# Side-chain replacements in a nanobody against DWA2

The target is WD repeat-containing protein DWA2 from Arabidopsis thaliana.

Target sequence: MQGGSSGIGYGLKYQARCISDVKADRDHTSFLTGTLSLKEENEVHLLRLSSGGSELLCEGLFSHPNEIWDLASSPFDQRIFSTVFSTGDSYGAAIWQIPEPYGQSNSSTLECVASLDAHVGKINCVLWCPSGNSDKLISMDEQNLVFWSLDSSKKSAEVLSKESAGMRHSLSGGAWNPHDVNSVAATSESSIQFWDLRTMKKNNSIERAHVRNVDYNLKREHILVSADDESGIHLWDLRKTKFPVQELPGHTHWTWAVRCNPEYEELILSVGTDSAVNLWFASASSEHKTSESPVEASRQRVNPLLNSYTDYEDSVYGLAWSSREPWIFASLSYDGRVVIESVKPFLPRR

Starting nanobody, numbered sequentially along the chain: QLQLVESGGGLVQAGGSLRLSCTASGWTYEMGWFRQGPGKEREFVANIIPSGGSTYYADSVKGRFTISRDNAKNTLYLQMNSLKSEDTAVYYCAAEGWGYGLDYWGKGTRVTVSS

Predicted structure:
Amino acid sequence: MQGGSSGIGYGLKYQARCISDVKADRDHTSFLTGTLSLKEENEVHLLRLSSGGSELLCEGLFSHPNEIWDLASSPFDQRIFSTVFSTGDSYGAAIWQIPEPYGQSNSSTLECVASLDAHVGKINCVLWCPSGNSDKLISMDEQNLVFWSLDSSKKSAEVLSKESAGMRHSLSGGAWNPHDVNSVAATSESSIQFWDLRTMKKNNSIERAHVRNVDYNLKREHILVSADDESGIHLWDLRKTKFPVQELPGHTHWTWAVRCNPEYEELILSVGTDSAVNLWFASASSEHKTSESPVEASRQRVNPLLNSYTDYEDSVYGLAWSSREPWIFASLSYDGRVVIESVKPFLPRR
Amino acid sequence: QLQLVESGGGLVQAGGSLRLSCTASGWTYEMGWFRQGPGKEREFVANIIPSGGSTYYADSVKGRFTISRDNAKNTLYLQMNSLKSEDTAVYYCAAEGWGYGLDYWGKGTRVTVSS
């Protein structure tokens, strides 16, 4: 399998691990990314894809005092985003506001809207509520989930509830169910845990070691995809979690992230420490049966890998589809290289 | 919990070489070396990505030190050549375990470079 040609590139000055689609930008395809320099001051870059799709432009460059390990744009306000960052001997999280005017400012000054300071332990992620209630978020440390209400006008975040996941779980991340805003998947060293936010209790789990990343399918209400270090990529029907409904090989080294396409329900991207981005066709639907004609069955048995993008010099950690242009994705390798690619050649025929 | 044990430190004359090792008791991702000289703050020396391919160095050691890892043995190495008196420090191994960040640290191994 030959990787695609080089996409549109943009270089961060320092190492980086995180990139986020600015879903709330209704005018442009935009991304936020931040640096992970262990010896330098750090930066947040607001990137916009040009209207012709030929280049990636820096529309904002902002100082950030700490190493940025995770970053997430608010799904409802293009100026609001969270970072998870080093605080010396631990890790914190804060909510930031990009100054006005959005997308035209050269200001390096971000405004801190709130610090998420209800944690004793290291904060590993911040998840934004995907519904129209944009003032809700979850933060996780190794042992606890904290549910917050953000008040942008008061520049504060208030704890709505806090619950322990237990001493041995080491929560690392998760995803908020876009089909049920009361449901959150949390990843840990030993399991994927499903939390009901109305009760703040775990109501199910999938035992699987070293699940790094999960994502919900935006079109298939009960489908979750997971990536783990040992077994690659698994698709789960959340109504019957004893066994995965499909397995994909992942990467030749650790699979770091997976992302379901927001429009094309069969498309999944993954990135890995093998310096590759892999595009998968996942036909977990019953309509992709092996009982079709021999010709169609032969096509269905072809490798589910549609393409592998391998023009990277370092591990690929960051991955985001564009919600505005769902055939576009951004990838980020550790050396700070952002690459934009189009998957239009691989879109499923209808 | 993940434990890191450094070894290989000692006394060496300026211009000499040492090889440090750090053995991890479990699964690790990013790993690196830091050092703390007498009366100084701890400073970054080198780090290496989980796959073992890409390496990064402080300017003060670039060209003289080489970081590497053997994932099958859960071991991190630092080859130190052309040692100078200013390289005298306690050298610490650090690793990313489950979760983000370099959270796990060894107790250190002392390197003394005599003139």
């Amino acid at each position: 399998m030959q990787g695609g040609s080089s996409g549109i590139g943009y270089g961060l000055k320092y190492q980086a691990r995180c990139i986020s689609d600015v879903k709330a930008d209704r005018d442009h395809t935009s991304f936020l990314t931040g640096t992970l320099s262990l010896k330098e001051e750090n930066e947040v870059h607001l990137l916009r894809l040009s209207s012709g799709g030929s280049e990636l432009l820096c529309e904002g460059l902002f100082s950030h005092p700490n190493e940025i390990w995770d970053l997430a744009s608010s799904p409802f306000d293009q100026r609001i985003f969270s970072t998870v960052f080093s605080t010396g001997d631990s890790y914190g999280a804060a909510i930031w506001q990009i100054p006005e005017p959005y997308g035209q400012s050269n200001s390096s000054t971000l405004e801190c809207v709130a610090s998420l300071d209800a944690h004793v332990g290291k904060i590993n992620c911040v998840l934004w509520c995907p519904s129209g209630n944009s003032d809700k978020l979850i933060s996780m440390d190794e042992q606890n989930l904290v549910f917050w209400s953000l008040d942008s006008s008061k520049k504060s975040a208030e704890v709505l509830s806090k619950e322990s996941a237990g001493m041995r779980h080491s929560l690392s991340g998760g995803a908020w169910n876009p089909h049920d805003v009361n449901s959150v998947a949390a990843t840990s060293e030993s399991s994927i845990q499903f939390w009901d936010l109305r009760t703040m209790k775990k109501n199910n789990s999938i035992e699987r070691a070293h699940v790094r990343n999960v994502d919900y399918n935006l079109k298939r209400e009960h489908i979750l995809v997971s990536a783990d270090d040992e077994s690659g990529i698994h698709l789960w029907d959340l109504r019957k979690t004893k066994f995965p409904v499909q397995e994909l090989p992942g990467h030749t080294h650790w699979t770091w992230a997976v992302r379901c396409n927001p429009e094309y329900e069969e498309l999944i991207l993954s990135v890995g420490t093998d310096s590759a981005v892999n595009l998968w066709f996942a036909s977990a639907s019953s309509e992709h049966k092996t009982s079709e004609s021999p010709v169609e069955a032969s096509r269905q048995r072809v490798n589910p890998l549609l393409n592998s993008y391998t023009d990277y010099e370092d591990s690929v950690y960051g991955l985001a589809w564009s919600s505005r242009e769902p055939w576009i994705f951004a990838s980020l390798s550790y050396d700070g290289r952002v690459v934009i690619e189009s998957v239009k050649p691989f879109l499923p025929r209808r | 919990q993940l434990q890191l044990v450094e070894s290989g430190g000692g006394l060496v004359q300026a211009g000499g070489s040492l090889r440090l090792s750090c053995t991890a008791s479990g699964w690790t991702y990013e790993m690196g070396w830091f050092r703390q000289g007498p009366g100084k703050e701890r400073e970054f020396v080198a780090n290496i990505i989980p796959s073992g391919g890409s390496t990064y160095y402080a300017d003060s050691v670039k060209g003289r030190f080489t970081i590497s890892r053997d994932n099958a043995k859960n071991t991190l190495y630092l080859q130190m050549n052309s040692l100078k008196s200013e390289d005298t420090a306690v050298y610490y191994c650090a690793a990313e375990g489950w979760g983000y960040g370099l959270d796990y640290w060894g107790k250190g191994t002392r390197v003394t470079v005599s003139s």

All structures and binding changes described here are computational predictions, not laboratory observations.

1. Binder Glu30 forms a salt bridge with target Arg17 and a hydrogen bond with Tyr334, while binder Gly101 grazes target Trp69, Tyr91 and Lys122. What does Glu30Leu/Gly101Val do to the strength of the complex? It greatly weakens predicted binding, and no reliable pose emerges. Lost polar contacts or crowding by valine could be responsible.

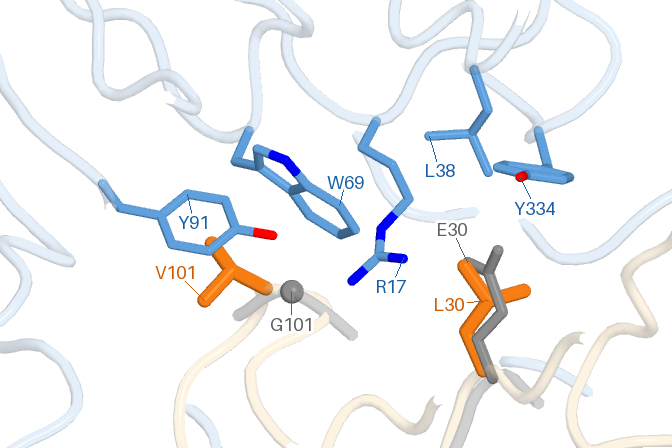
Glu30Leu/Gly101Val near target Arg17, Trp69 and Tyr334, with old side chains gray, new ones orange and target residues blue. The close-ups each come from a single predicted structure, whose polar contacts are dashed; some don't hold up in repeat predictions, and the text doesn't count them.

2. Binder Trp27 rests against target His210 and Trp254. Would Trp27Tyr strengthen the binder's grip? No, predicted binding stays roughly where it was, and the starting design remains the running best. Tyrosine keeps both contacts and hydrogen-bonds to target Glu230, while contacts elsewhere come and go. A smaller ring apparently serves as well.

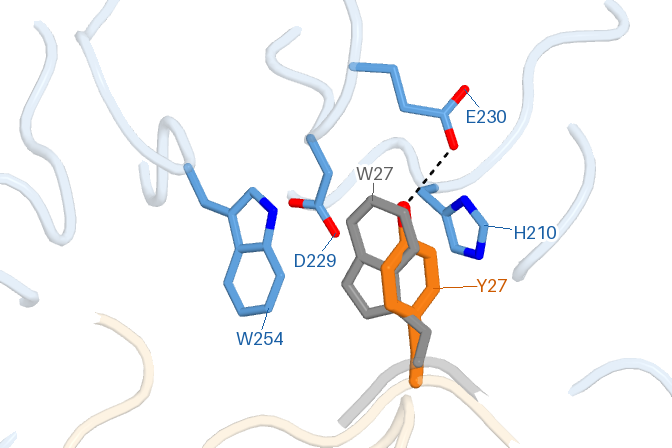
Trp27Tyr beside target His210, Glu230 and Trp254.

3. Binder Gly99 lightly brushes target Lys122 and Asn124, while binder Leu102 touches target Leu38 and makes a backbone hydrogen bond to Tyr91. Is the Gly99Tyr/Leu102Trp variant a stronger binder than the running best? No, it is predicted to be far weaker and cannot be placed with confidence. One or both rings may be too bulky.

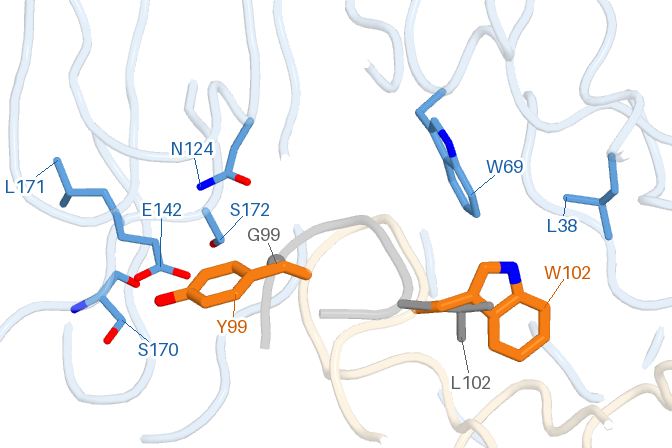
Gly99Tyr/Leu102Trp near target Leu38, Asn124 and Glu142.

4. Binder Trp27 still lies against target His210 and Trp254, and binder Gly99 makes little contact. What does Trp27Arg/Gly99Ser do to the complex? It strengthens it in the model and becomes the running best. Arg27 keeps the packing and adds salt bridges to target Asp229 and Glu230, while Ser99 hydrogen-bonds to target Glu142. Both seem suited to their acidic neighbors, though neither can be credited alone.

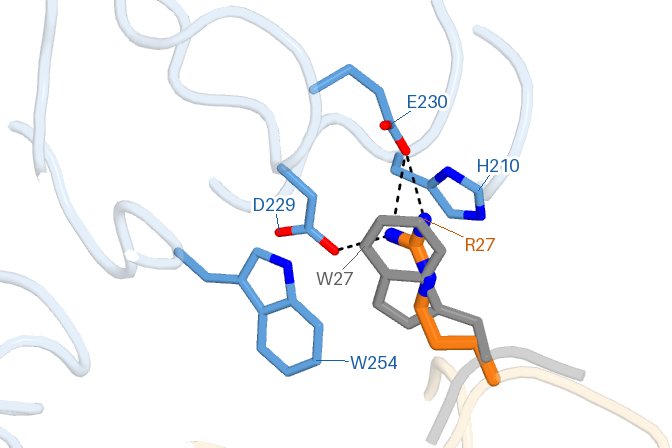
Trp27Arg among target His210, Asp229, Glu230 and Trp254.

5. Binder Ser99 now bonds to target Glu142. Would Ser99Ile tighten the grip? No, the predicted grip is much weaker, with no dependable pose. Isoleucine lacks serine's hydroxyl, and its branched side chain probably needs more room than this site offers.

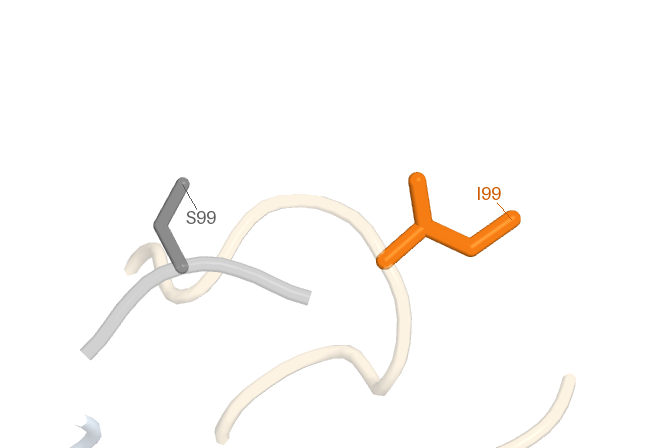
Ser99Ile, with the earlier binder overlaid on the variant's pose.

6. Binder Glu96 pairs with target Arg17, and binder Ser99 with target Glu142. Is Glu96Asp/Ser99Gly stronger than the running best? No, computed binding is far weaker and the pose is uncertain. The shorter aspartate may not reach Arg17, and glycine gives up serine's bond. The starting design tolerates Gly99, which casts suspicion on Asp96 without isolating it.

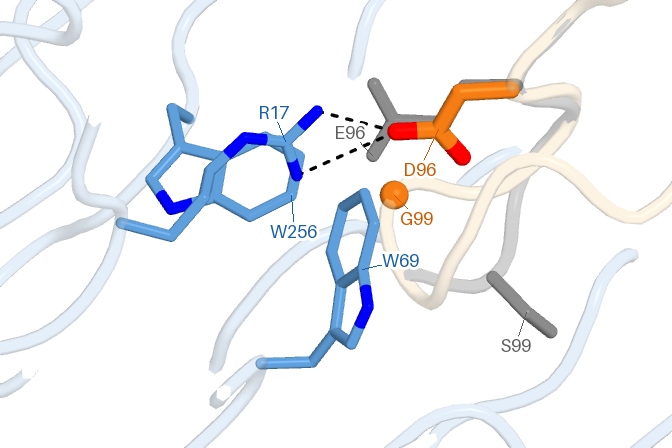
Glu96Asp/Ser99Gly near target Arg17, Trp69 and Trp256, with the earlier binder overlaid on the variant's pose.

7. Binder Ile49 leans on target Tyr334. What does Ile49Asn do to the strength of the complex? It greatly increases predicted strength and is carried forward. Asn49 hydrogen-bonds to target Asp314 and Ser315, suggesting that an amide suits this polar loop better than a hydrocarbon does. Binder Pro50 and Ser51 also engage target Thr273. Meanwhile, binder Glu30 loses its salt bridge to target Arg17 and shifts its hydrogen bond from Tyr334 to Tyr317.

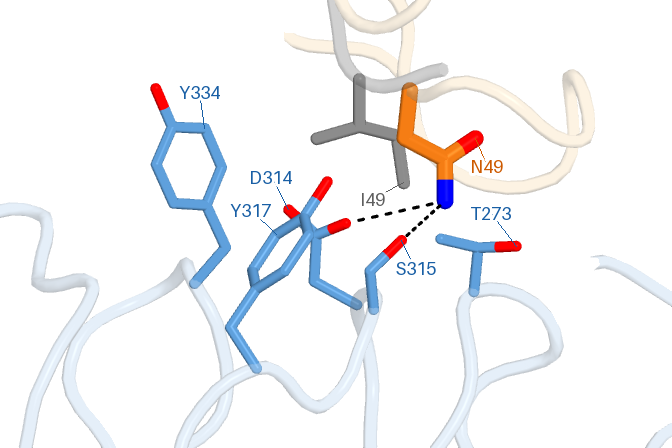
Ile49Asn beside target Thr273, Asp314, Ser315 and Tyr334.

8. Binder Trp98 nestles among target Ser170, Ser172, Ser188, Glu189, His210, Val211 and Arg212, hydrogen-bonding to the Ser170 backbone. Would Trp98Thr strengthen the grip? No, it sharply weakens modelled binding. Threonine contacts target Glu189 and keeps a backbone hydrogen bond to Arg212, but likely leaves most of the pocket empty.

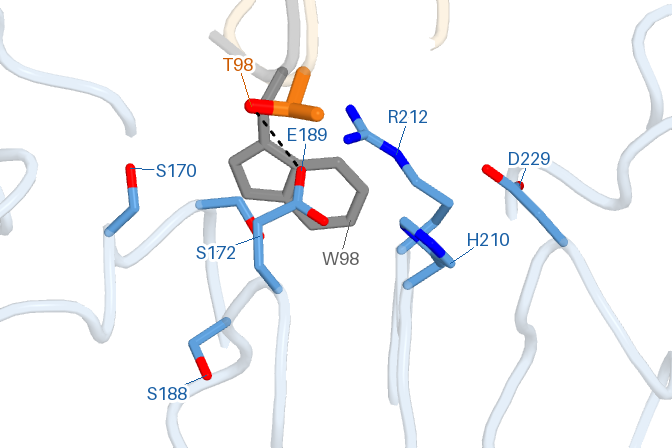
Trp98Thr among target Ser170, Glu189, His210 and Arg212.

9. Binder Glu96 retains its salt bridge to target Arg17. Is the Glu96His variant stronger than the running best? No, it is predicted to be far weaker. Histidine hydrogen-bonds to Arg17 and touches target Trp69, but a mostly neutral ring is probably a poor substitute for the negative charge. Binder Asn49 and Ser51 also lose hydrogen bonds to the target.

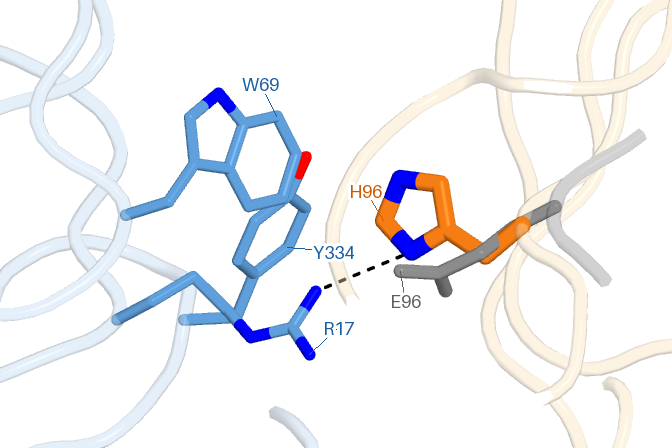
Glu96His near target Arg17, Trp69 and Tyr334.

10. Binder Asn47 only just reaches target Gln15. What does Asn47Thr do to the complex? Nothing notable is predicted, and the replacement is not kept. Threonine finds no lasting partner, so there seems little to gain or lose in the exchange.

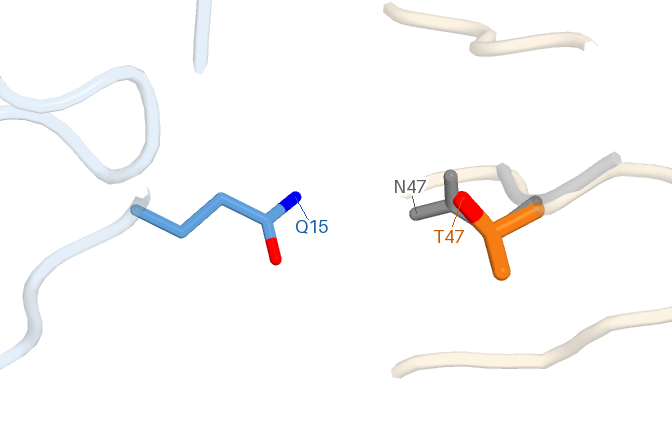
Asn47Thr near target Gln15.

11. Binder Ser54 hydrogen-bonds to the backbone of target Glu313 and sits against Asp314. Would Ser54Asp improve the grip? No, it weakens the computed grip. The new carboxylate lies close to that of Asp314, so repulsion is the likely cause. Binder Asn49 also loses its bond to target Asp314, and binder Ser51 its bond to target Thr273.

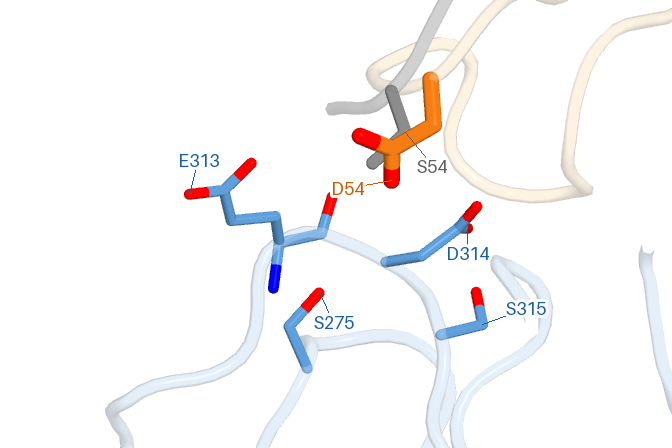
Ser54Asp beside target Ser275, Glu313 and Asp314.

12. Binder Asn47 still has only glancing contact with target Gln15. Is Asn47Arg stronger than the running best? Yes, it is predicted to be stronger and takes its place. Arginine lies against target Gln15 and Tyr334 and forms a salt bridge with Asp314, although binder Asn49 and Tyr56 give up their bonds to that aspartate. Length and positive charge probably supply what asparagine and threonine cannot.

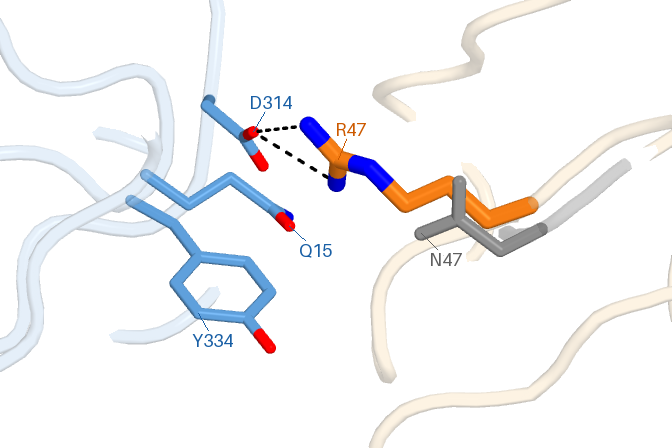
Asn47Arg among target Gln15, Asp314 and Tyr334.

13. Binder Gly101 skims target Trp69 and Lys122. What does Gly101Glu do to the strength of the complex? It lowers it in the model. Glutamate touches target Trp69, hydrogen-bonds to Ser86 and forms a salt bridge with Lys122, but also approaches Glu67. Repulsion, the cost of shedding water or the loss of glycine's flexibility may outweigh the added contacts.

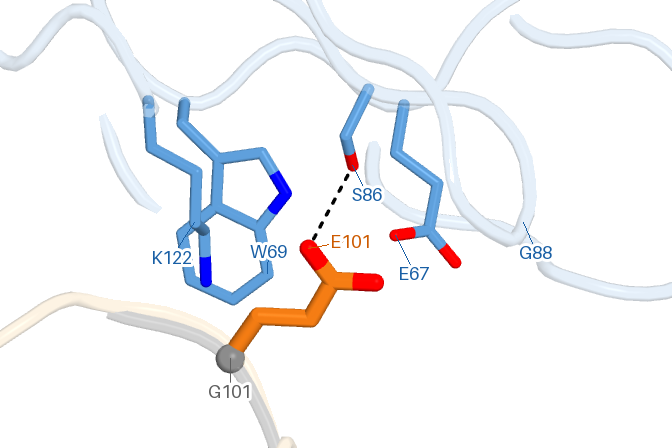
Gly101Glu near target Glu67, Trp69, Ser86 and Lys122.

14. Binder Trp98 still fills the pocket lined by target Ser170, Glu189 and Arg212. Would Trp98Ile strengthen the grip? No, it weakens predicted binding. Isoleucine touches only target Glu189, while binder Arg47 loses its salt bridge and binder Ser99 its hydrogen bond. Hydrophobicity alone apparently cannot replace tryptophan's broad ring and hydrogen-bond donor.

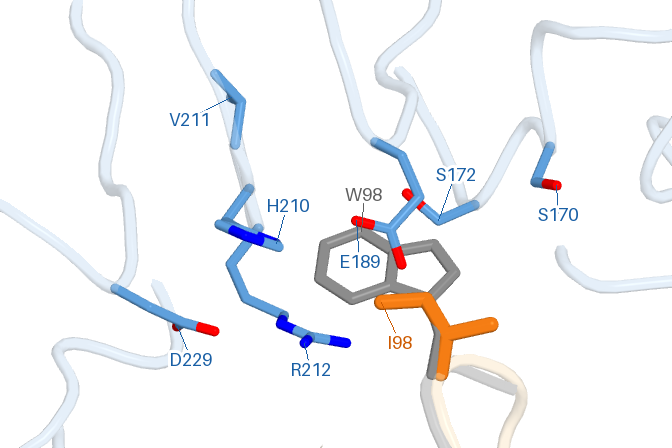
Trp98Ile among target Ser170, Glu189, Val211 and Arg212.

The best design overall is Trp27Arg/Asn47Arg/Ile49Asn/Gly99Ser. It is predicted to bind far better than the start, with a confidently modelled interface.

Final sequence: QLQLVESGGGLVQAGGSLRLSCTASGRTYEMGWFRQGPGKEREFVARINPSGGSTYYADSVKGRFTISRDNAKNTLYLQMNSLKSEDTAVYYCAAEGWSYGLDYWGKGTRVTVSS

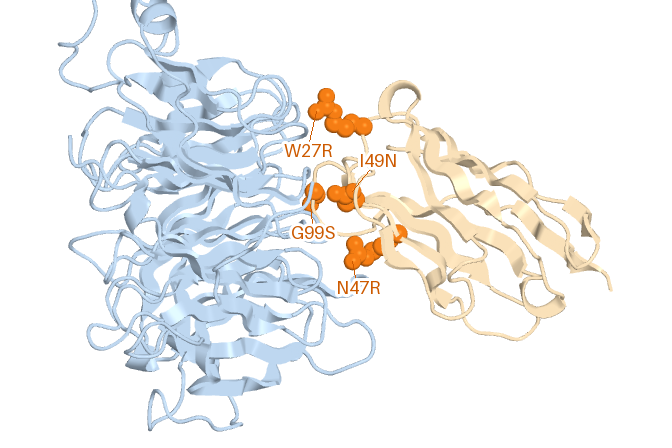
The final complex, with the target pale blue, the binder pale orange and side chains that differ from the start as orange spheres.

The predictions favor a binder that meets DWA2's acidic loops with positive charges and hydrogen-bond donors: Arg27 at target Asp229 and Glu230, Arg47 at target Asp314, and a small Ser99 at target Glu142. They also favor an amide at binder position 49, which ends up bonded to target Thr273 and Ser315. Binder Trp98 appears to anchor the interface with its large ring, and binder Glu96 supplies the charge for target Arg17. Binder Tyr29 and Tyr100, never varied, add aromatic packing against target tryptophans.

The predictions disfavor shrinking binder Trp98, removing the charge at 96, adding bulk at 99, or placing acids at 54 and 101, where the target already has negative charges nearby.